Mutating a minibinder against a sugar phosphate isomerase/epimerase

A tyrosine on a surface loop is the landmark of this site on a sugar phosphate isomerase/epimerase from Bacillales. Its ring offers a broad face for packing, and the surrounding loops mix greasy side chains, charges and exposed backbone.

Target sequence: MKFSICSWTFGEKPIEDIIKFASKVGYDEIEVHAAVDAYDWNYLREKAKDENIDIRGLSGDAEWLQEETDMAHSDPKKRRLAVEYFKKQVEAAEIVQAEYIVVSPSAPGKAVPLGNGEEDWVWAIESIQELAPFAQTKGVDLIIEPLNRYESCILNNAKQAKAFVEEVAAPNVKTMLDTFHMNIEETNLTTPFVELGEALGHIHVADTNRRGLGRGRLPFDEVAEGIKQSGYNGTITVECLAPGPDPFEANKTEESMEWIYTYAEETLHKLHQFFK

Starting binder, 70 residues: SDLDLSEEELKEIFRTGDVRKLPPGTYIRVYTDDPDGDPNDPDADDVLQVSFANGTIAYYRLRTEELEIR

Structure prediction before any mutation:
């Protein structure tokens, strides 16, 4: 079991400082936000090596207010642009030698389907089927992330995610579970990990309110039991947000940054306790 | 608001999670609760920040079921 942390939750903090922090605290890996134009990806690869941190994967860069990142858009021209943008993200992943990129095929924040829901599902399938062969040539797995019903109009739970991956039918396409979203969408925090079986390619963790493990009421012992029963031995990535005025705000206050650091340290300690 | 949905209708949509009844183009993020709240309170609320295409913003607290429209 390896432990990683998402870079995007630190807002505008310089990526070098995030890498140094992760190394100092004892994380094995970092999941870098795939904002293609934000970094010199060759330089980033070398900085991570200097700090003994592996860039194992990327967090896909998509958001509904940027409609051209929506691989489930009703406009086929916008879907094509979204696929091409994700190809650039896959190229960044290849440069840093990442093995995966987390993908939400329907852009996060799009609560209402642009089609009838079934159409949106088909559009998402077709977009991932186009992207997957390209990613495979780069040695990159696509990891489909189900999101809660408020932030994604399709793909909300493990059952749907498994069906999606099976319909895509590509060897480098898998899915994942995020415990924040599971708390909203699943009736059981143990069985979804087992039900995904070999399709389970990644895991994100946060407590309720996206806080550090132990700072909310998520029954993480049930989550840990499911992970163990599944035989999953890959990466677990921490994705906690600060209790600031706007946890998605890139310009974090000093207090918010102190909580992000605290959550990262406490959560790593908890993960070591659960997965000794 | 200029929405075709009353406050009562919005509350019911958010309470049940039946968000497909919202206007097309609606953007939602799930926020953490009050930034001045106790960071150690395990019962802290989740807040939906809802941005409608017409520019209206709503905040809905999932546990207390309180709606604020701006």
């Amino acid at each position: 079991m390896k432990f990683s942390i998402c870079s995007w939750t630190f807002g505008e903090k310089p990526i070098e400082d995030i890498i140094k922090f992760a190394s100092k605290v004892g994380y094995d890996e970092i999941e870098v936000h795939a904002a293609v134009d934000a970094y010199d990806w060759n330089y980033l690869r070398e900085k991570a090596k200097d700090e003994n941190i592996d860039i194992r994967g990327l967090s896909g860069d998509a958001e509904w207010l940027q409609e051209e990142t929506d691989m489930a858009h009703s406009d086929p021209k916008k879907r094509r642009l979204a696929v091409e943008y994700f190809k650039k993200q896959v190229e960044a992943a290849e440069i840093v030698q990442a093995e995966y990129i987390v993908v939400s095929p329907s852009a996060p924040g799009k609560a209402v389907p642009l089609g009838n829901g079934e159409e949106d599902w088909v559009w998402a399938i077709e977009s991932i089927q186009e992207l997957a062969p390209f990613a495979q040539t780069k040695g990159v797995d696509l990891i489909i992330e189900p999101l809660n019903r408020y932030e994604s109009c399709i793909l909300n739970n493990a059952k749907q995610a498994k069906a999606f991956v099976e319909e895509v039918a590509a060897p480098n396409v898998k899915t994942m579970l995020d415990t924040f979203h599971m708390n909203i969408e699943e009736t059981n925090l143990t069985t979804p990990f087992v039900e995904l079986g070999e399709a389970l390619g990644h895991i994100h963790v946060a407590d309720t309110n996206r806080r550090g493990l132990g700072r909310g009421r998520l029954p993480f012992d049930e989550v840990a039991e499911g992970i163990k029963q599944s035989g999953y031995n890959g990466t677990i990535t921490v994705e906690c947000l600060a209790p600031g005025p706007d946890p998605f705000e890139a310009n974090k206050t000093e207090e918010s940054m102190e909580w992000i650091y605290t959550y990262a340290e406490e959560t790593l300690h908890k993960l070591h306790q659960f997965f000794k | 608001s200029d929405l075709d949905l009353s406050e009562e209708e919005l509350k019911e949509i958010f309470r049940t999670g039946d968000v497909r009844k919202l206007p097309p183009g609606t953007y939602i993020r799930v926020y953490t609760d009050d930034p001045d709240g106790d960071p150690n309170d395990p019962d802290a609320d989740d807040v939906l920040q809802v941005s409608f295409a017409n520019g209206t913003i709503a905040y809905y607290r999932l546990r207390t079921e309180e709606l604020e429209i701006r």

All structures and binding effects described here came from computation, not measurement. Each trial mutated the baseline, the best binder so far. Mutations always belong to the binder, and residues numbered above 70 to the target.

Trial 1 combined Leu22→Glu, Ile28→Leu and Asp45→Asn. Under these mutations, predicted affinity fell sharply. Binder Ile28, in the first strand, had paired its backbone with target Gly109 and packed against Ala111 and Tyr150, while the other two positions had little or no contact. The variant could not be placed reliably, so the cause remained uncertain, and the baseline stayed.

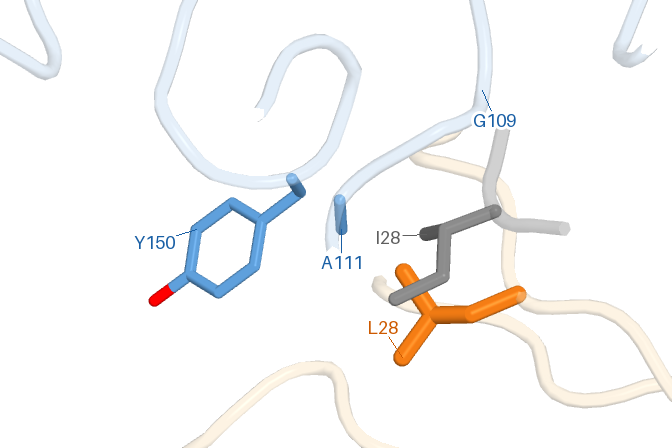
Ile28→Leu near Gly109, Ala111 and Tyr150, with the old side chain gray, the new one orange and target residues blue. The close-ups each come from a single predicted structure, whose polar contacts are dashed; the text goes by what most predictions agree on, which may be fewer bonds.

Trial 2 tested Gly17→Pro, Val19→Ala and Ile28→Leu. Modelled target engagement was greatly reduced. Leu28 kept the isoleucine's contacts and Pro17 reached Tyr150, but Ala19 largely gave up the valine's packing on Ala111 and Tyr150. The binder shifted, and its Val30 lost a backbone hydrogen bond to Glu151. Both the shorter alanine and the loss of isoleucine's strand-favoring branch were plausible causes.

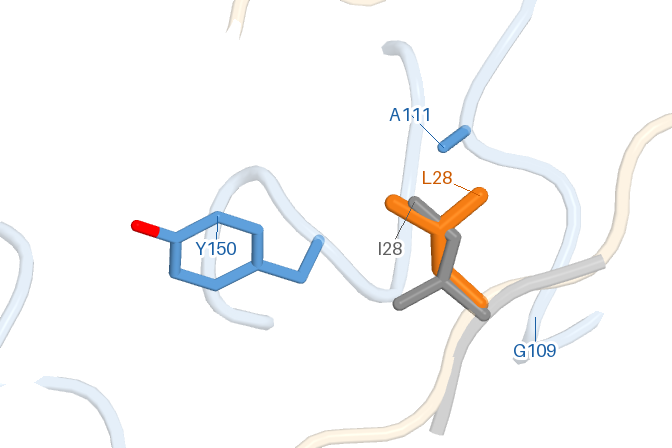
Ile28→Leu beside target Gly109, Ala111 and Tyr150.

Trial 3 introduced Phe14→Met, Thr26→Glu and Tyr31→Val, giving a variant expected to bind far more weakly. Binder Tyr31 had hydrogen-bonded to Asp246 and lain against Pro247 and Phe248, whereas valine reached only Pro247. Met14 gained contact with Tyr150, but Glu26 found no steady partner and the binder moved. The large ring may have been needed to span this target loop.

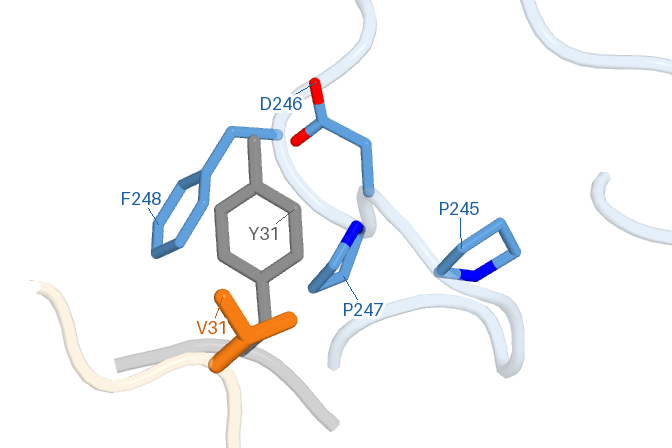
Tyr31→Val beside target Pro245, Asp246, Pro247 and Phe248.

Trial 4 made Arg20→Trp, Pro35→Ala and Asp46→His. The predicted consequence for complex formation was a large loss. Binder Arg20 had rested on Pro113 and hydrogen-bonded to the backbone of Cys153, a reach that rigid tryptophan might not reproduce. Binder Pro35 had packed on Gly244 and Pro245. No dependable binding arrangement emerged to distinguish the mutations.

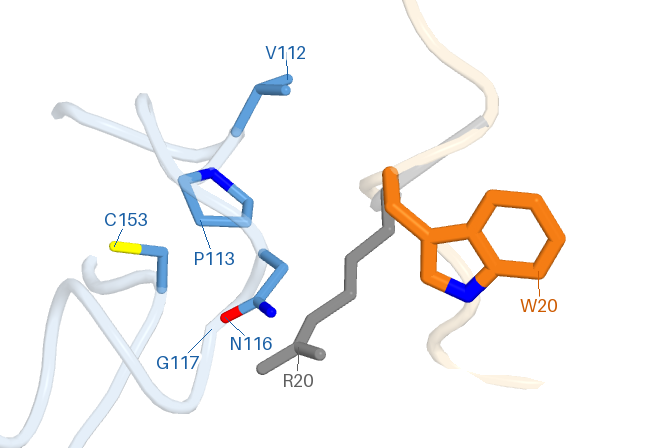
Arg20→Trp, overlaid on the earlier design's pose, near target Pro113 and Cys153.

Trial 5 brought Pro35→Leu, Pro42→Tyr and Asp45→His. Computed affinity hardly moved. Leu35 still touched Pro245, Tyr42 added Arg215 to the proline's contact with Gly216, and position 45 stayed off the target. These binder loops apparently accepted larger side chains without benefit, and the starting design remained the baseline.

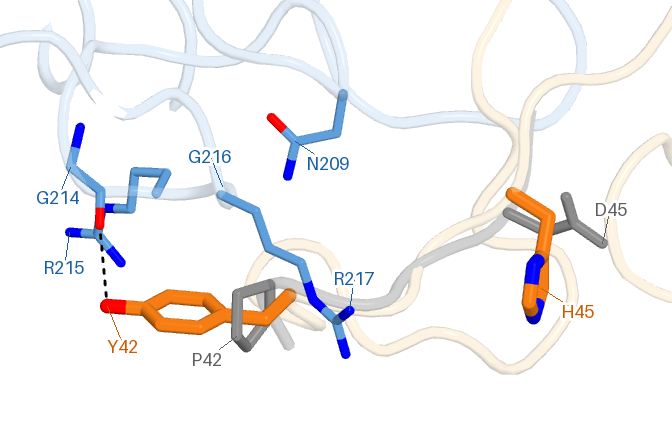
Pro42→Tyr and Asp45→His near target Asn209, Arg215, Gly216 and Arg217.

Trial 6 paired Asp33→Met with Asp41→Ser. Predicted engagement improved. The aspartates had only grazed Arg211 and Arg215, respectively. Met33, ending the first strand, now packed on Pro245, a suitably nonpolar partner, while Ser41 made no steady contact. The binder also shifted, pairing the backbone of its Thr26 with Ala111 while losing hydrogen bonds to target Glu63 and Trp64. Neither mutation could be credited alone, and both entered the baseline.

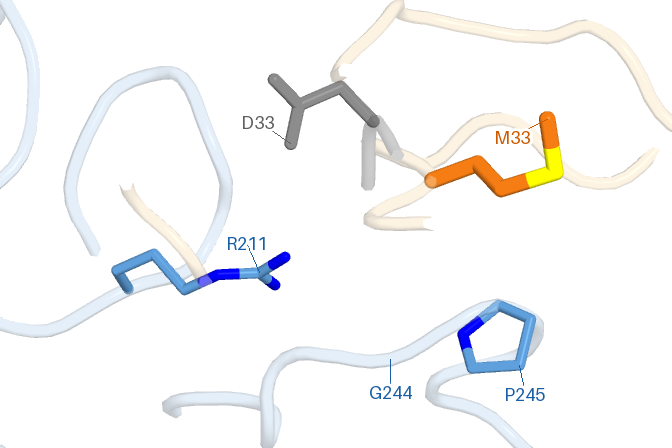
Asp33→Met near target Arg211, Gly244 and Pro245.

Trial 7 combined Tyr27→Phe, Asp46→Leu and Arg61→Asn. One would expect this variant to bind more tightly than the baseline. Aspartate at 46, in the second strand, had lacked a steady partner, but leucine packed on Phe180 and Ile184, plausibly covering a greasy patch ill suited to a charge. Like the tyrosine, Phe27 lay against target Trp64, Leu65 and Gly109, and it also touched target Glu63, which gained a salt bridge to binder Arg29. Position 61 stayed clear of the target. All three mutations were carried forward.

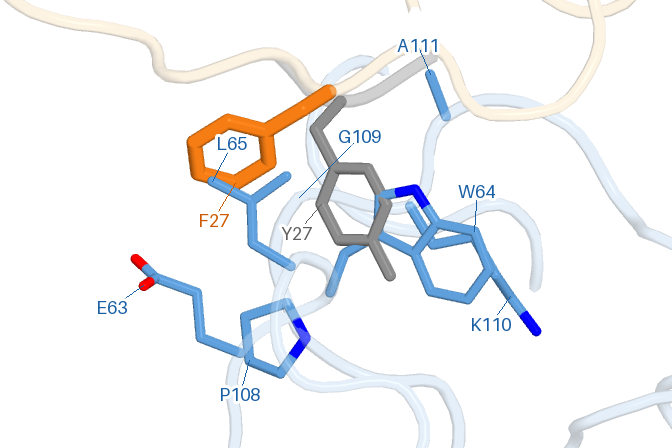
Tyr27→Phe among target Glu63, Trp64, Leu65 and Gly109.

Trial 8 tested Val19→Ile, Arg29→Gln and Leu46→Asn. The modelled complex was about as favorable as before, so the baseline stood. Ile19 preserved the packing on Ala111 and Tyr150. Gln29 stayed against Phe248 without the salt bridge, and Asn46 only brushed Phe180. New contacts from binder Thr32 to Arg210 and Arg211 may have compensated, but neither the bridge nor the leucine appeared indispensable.

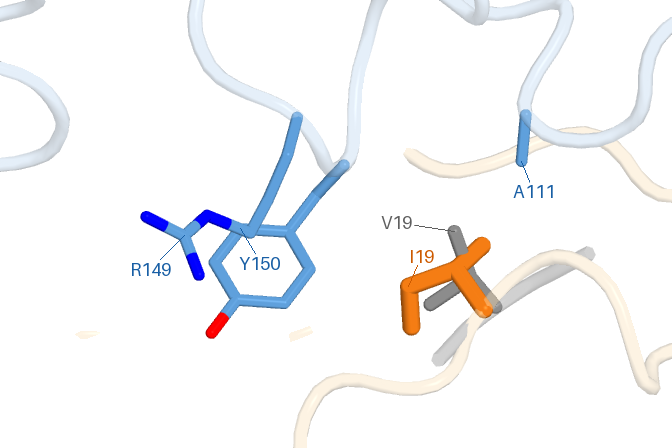
Val19→Ile near target Ala111, Arg149 and Tyr150.

Trial 9 introduced Leu22→Phe, Pro23→Tyr and Phe27→Met. Predicted affinity moved downward. The new loop aromatics skimmed Val112 just as their predecessors had. Met27 retained target Glu63, Trp64 and Gly109 but lost Leu65. A flexible chain may have filled this spot less well, although the loop mutations could also have cost something.

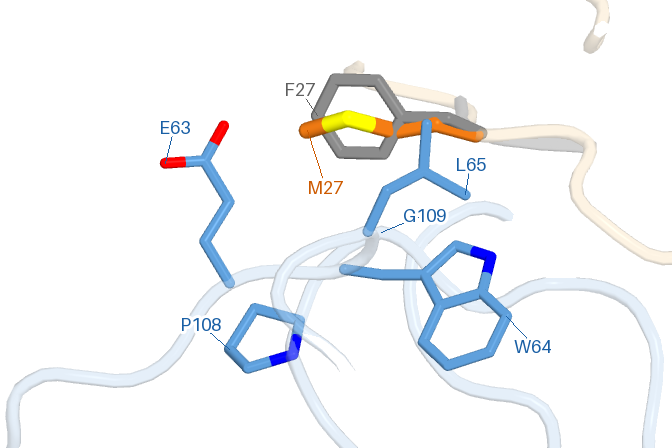
Phe27→Met beside target Glu63, Trp64, Leu65 and Gly109.

Trial 10 made Gly25→Leu, Phe27→His and Tyr31→His. Computed engagement dropped far below the baseline. Leu25 lost the glycine's backbone hydrogen bond to target Trp64, and His27 held on to that tryptophan alone. His31 still packed on Pro247 and Phe248. The damage therefore seemed to center on positions 25 and 27, where glycine may permit a backbone shape that leucine resists.

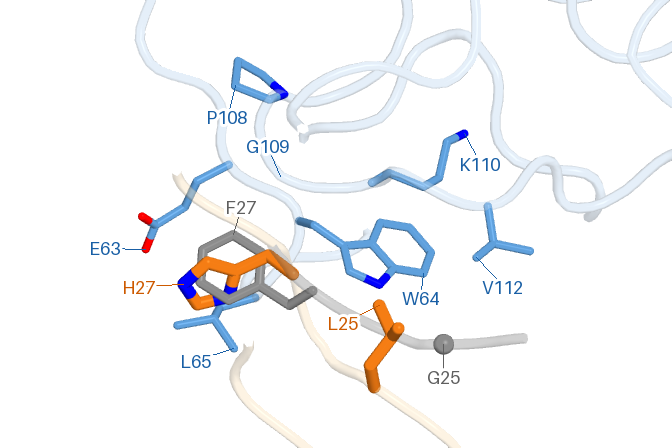
Phe27→His and Gly25→Leu near target Trp64, Leu65, Gly109 and Val112.

Trial 11 paired Ser41→Gly with Leu46→Ala, and much weaker binding was expected. Alanine fell short of Phe180 and Ile184. Gly41 lost the backbone hydrogen bond to Asn209 that serine made in this baseline, and nearby binder Asp43 lost its salt bridge to Arg217. Since asparagine had been tolerated at 46, a loosened loop may have mattered as much as the missing leucine.

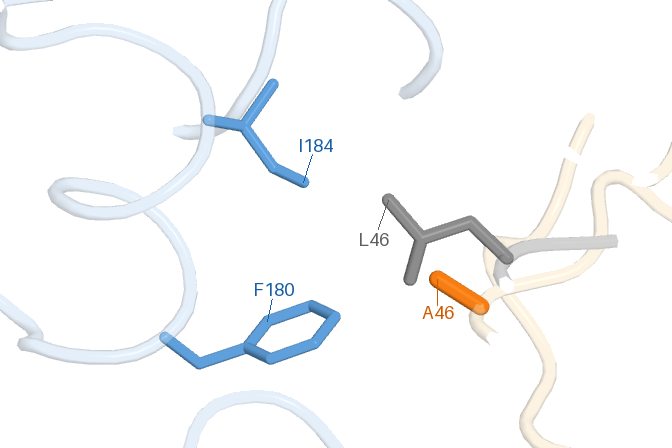
Leu46→Ala beside target Phe180 and Ile184.

Trial 12 tried Arg29→Lys and Ala44→Gln. The prediction for complex formation was a loss. Lys29 kept Phe248 but, despite its charge, did not bridge to target Glu63. Gln44 replaced alanine's packing on Asn209 with a hydrogen bond, while binder Ser41 lost its own bond to that residue. The salt bridge had been dispensable in trial 8, so crowding around Asn209 was a reasonable suspect.

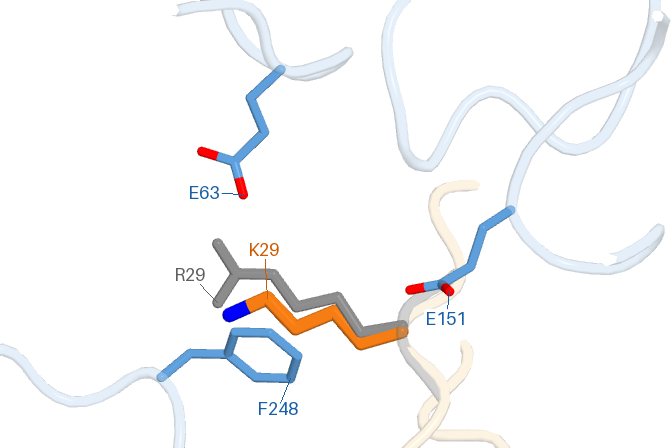
Arg29→Lys near target Glu63, Glu151 and Phe248.

Trial 13 combined Gly25→Ile, Leu46→Phe and Leu62→Ile. Modelled affinity fell steeply. Phe46 still covered Phe180 and Ile184, but Ile25 lost the bond to target Trp64 and Ile62 no longer packed on Tyr150. Binder Ile28 also left Tyr150, and binder Val30 lost its bond to Glu151. The pattern suggested a weakened grip around the tyrosine, without singling out one mutation.

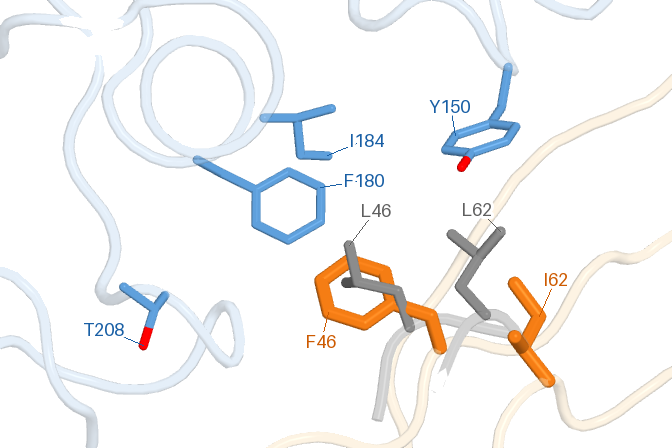
Leu46→Phe and Leu62→Ile near target Tyr150, Phe180 and Ile184.

Trial 14 tested Arg29→Gln with Leu48→Gln. Predicted engagement was greatly reduced. Gln29 behaved as in trial 8, where it was tolerated, which pointed toward position 48 in the second strand. Gln48 still touched Tyr150, but binder Leu62 came away from the ring and the bond from binder Val30 to Glu151 disappeared. A polar amide probably disturbed this hydrophobic cluster.

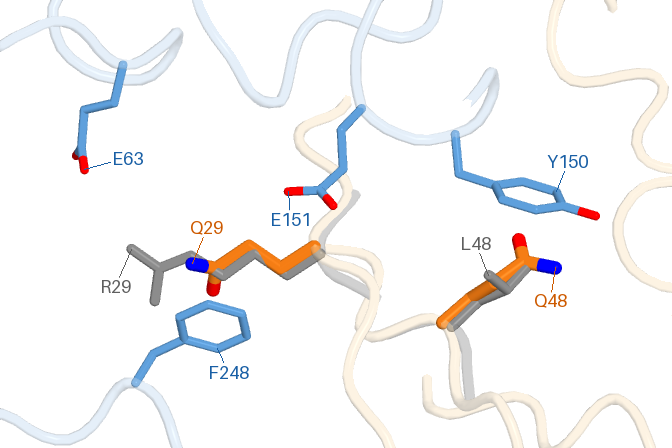
Arg29→Gln and Leu48→Gln near target Glu63, Tyr150, Glu151 and Phe248.

Trial 15 introduced Ser1→His, Asp4→Pro and Phe27→Lys. One would expect binding about as tight as the baseline's. Positions 1 and 4 stayed off the target. Lys27 lost target Leu65 but packed along Trp64 and Gly109, adding a salt bridge to target Glu63 and a hydrogen bond to the Trp64 backbone. These polar bonds may have repaid the lost packing, as methionine could not. The baseline was retained.

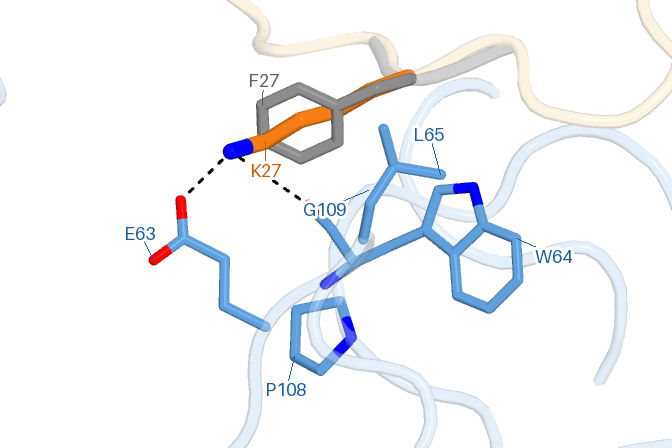
Phe27→Lys beside target Glu63, Trp64, Leu65 and Gly109.

Trial 16 made Pro23→Ile, Thr26→Tyr and Phe27→Leu. A large loss in complex formation was predicted. Ile23 had no steady contact, while Tyr26 packed on Val112 and hydrogen-bonded to its backbone. However, Leu27 lacked the phenylalanine's packing on target Trp64, and binder Ile28 slipped off Ala111. The new contacts apparently did not offset the disturbance at the start of the strand.

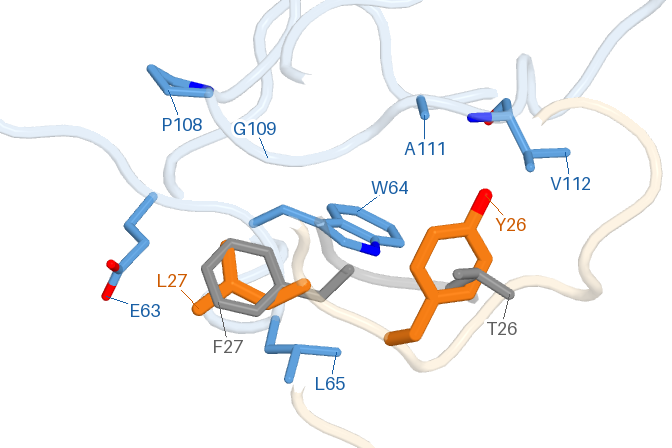
Phe27→Leu and Thr26→Tyr near target Trp64, Leu65, Ala111 and Val112.

Trial 17 combined Pro24→Val, Ala53→Pro and Glu65→Asp. Under these mutations, predicted affinity moved upward. Proline at 24 had brushed Val112, and valine extended that light contact to Pro113 and Leu114. Positions 53 and 65 stayed off the target. Elsewhere, binder Phe14 gained a backbone hydrogen bond to Tyr150 and binder Thr32 engaged Phe180 and Arg211, while Ser41 let go of Asn209. The mutated residues' own contacts did not explain the gain. All three were kept.

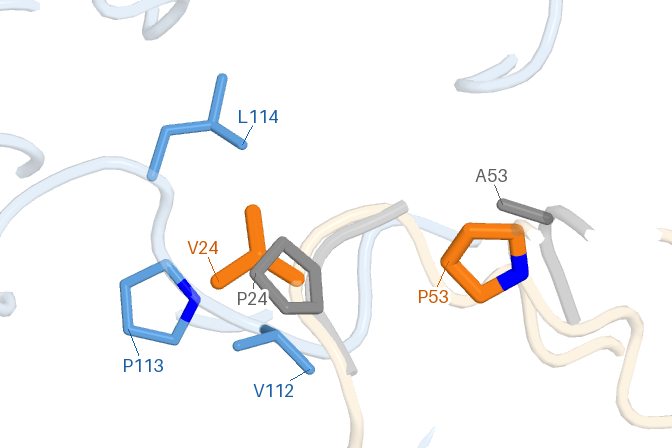
Pro24→Val and Ala53→Pro, with target Val112, Pro113 and Leu114.

That variant was the best overall, carrying the mutations of trials 6, 7 and 17. Its interface was modelled with confidence, and it was predicted to bind far better than the starting design.

Final binder: SDLDLSEEELKEIFRTGDVRKLPVGTFIRVYTMDPDGDPNSPDADLVLQVSFPNGTIAYYNLRTDELEIR

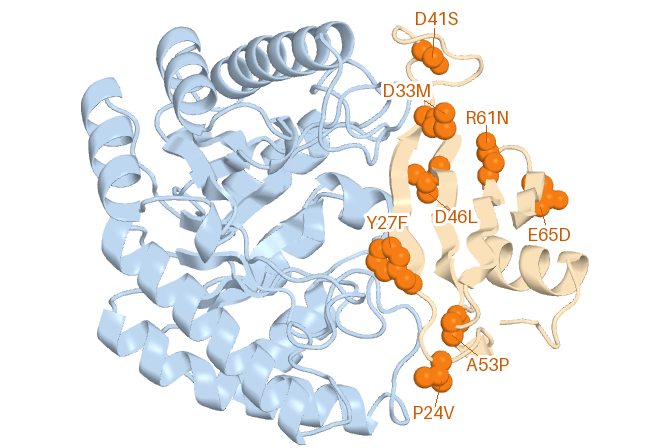
The final complex, with the target pale blue, the binder pale orange and side chains differing from the start shown as orange spheres.

For this target, the predictions favor a hydrophobic cradle around Tyr150, built from binder Val19 (or isoleucine), Ile28, Val30, Leu48 and Leu62. Backbone hydrogen bonds hold the first strand and the loop before it, joining binder positions 26, 28 and 30 to Ala111, Gly109 and Glu151. Position 27 suits phenylalanine against target Trp64 and Leu65, or a lysine that reaches target Glu63. Position 31 suits a ring over Pro247 and Phe248, and position 46 suits leucine on Phe180 and Ile184, though asparagine was tolerated. The polar rim pairs binder Thr32 with Asn209 and Arg211, and binder Asp34 and Asp43 with Arg211 and Arg217.

Because mutations came in groups, the cautions are inferences. The predictions argue against replacing binder Gly25 or Arg20 with bulky hydrophobic residues, enlarging Thr26 or Ala44, shrinking Val19 or Tyr31, making Leu48 polar, or putting glycine at 41 together with alanine at 46. They also advise care in swapping leucine and isoleucine at positions 28 and 62, where side-chain shape may matter as much as hydrophobicity.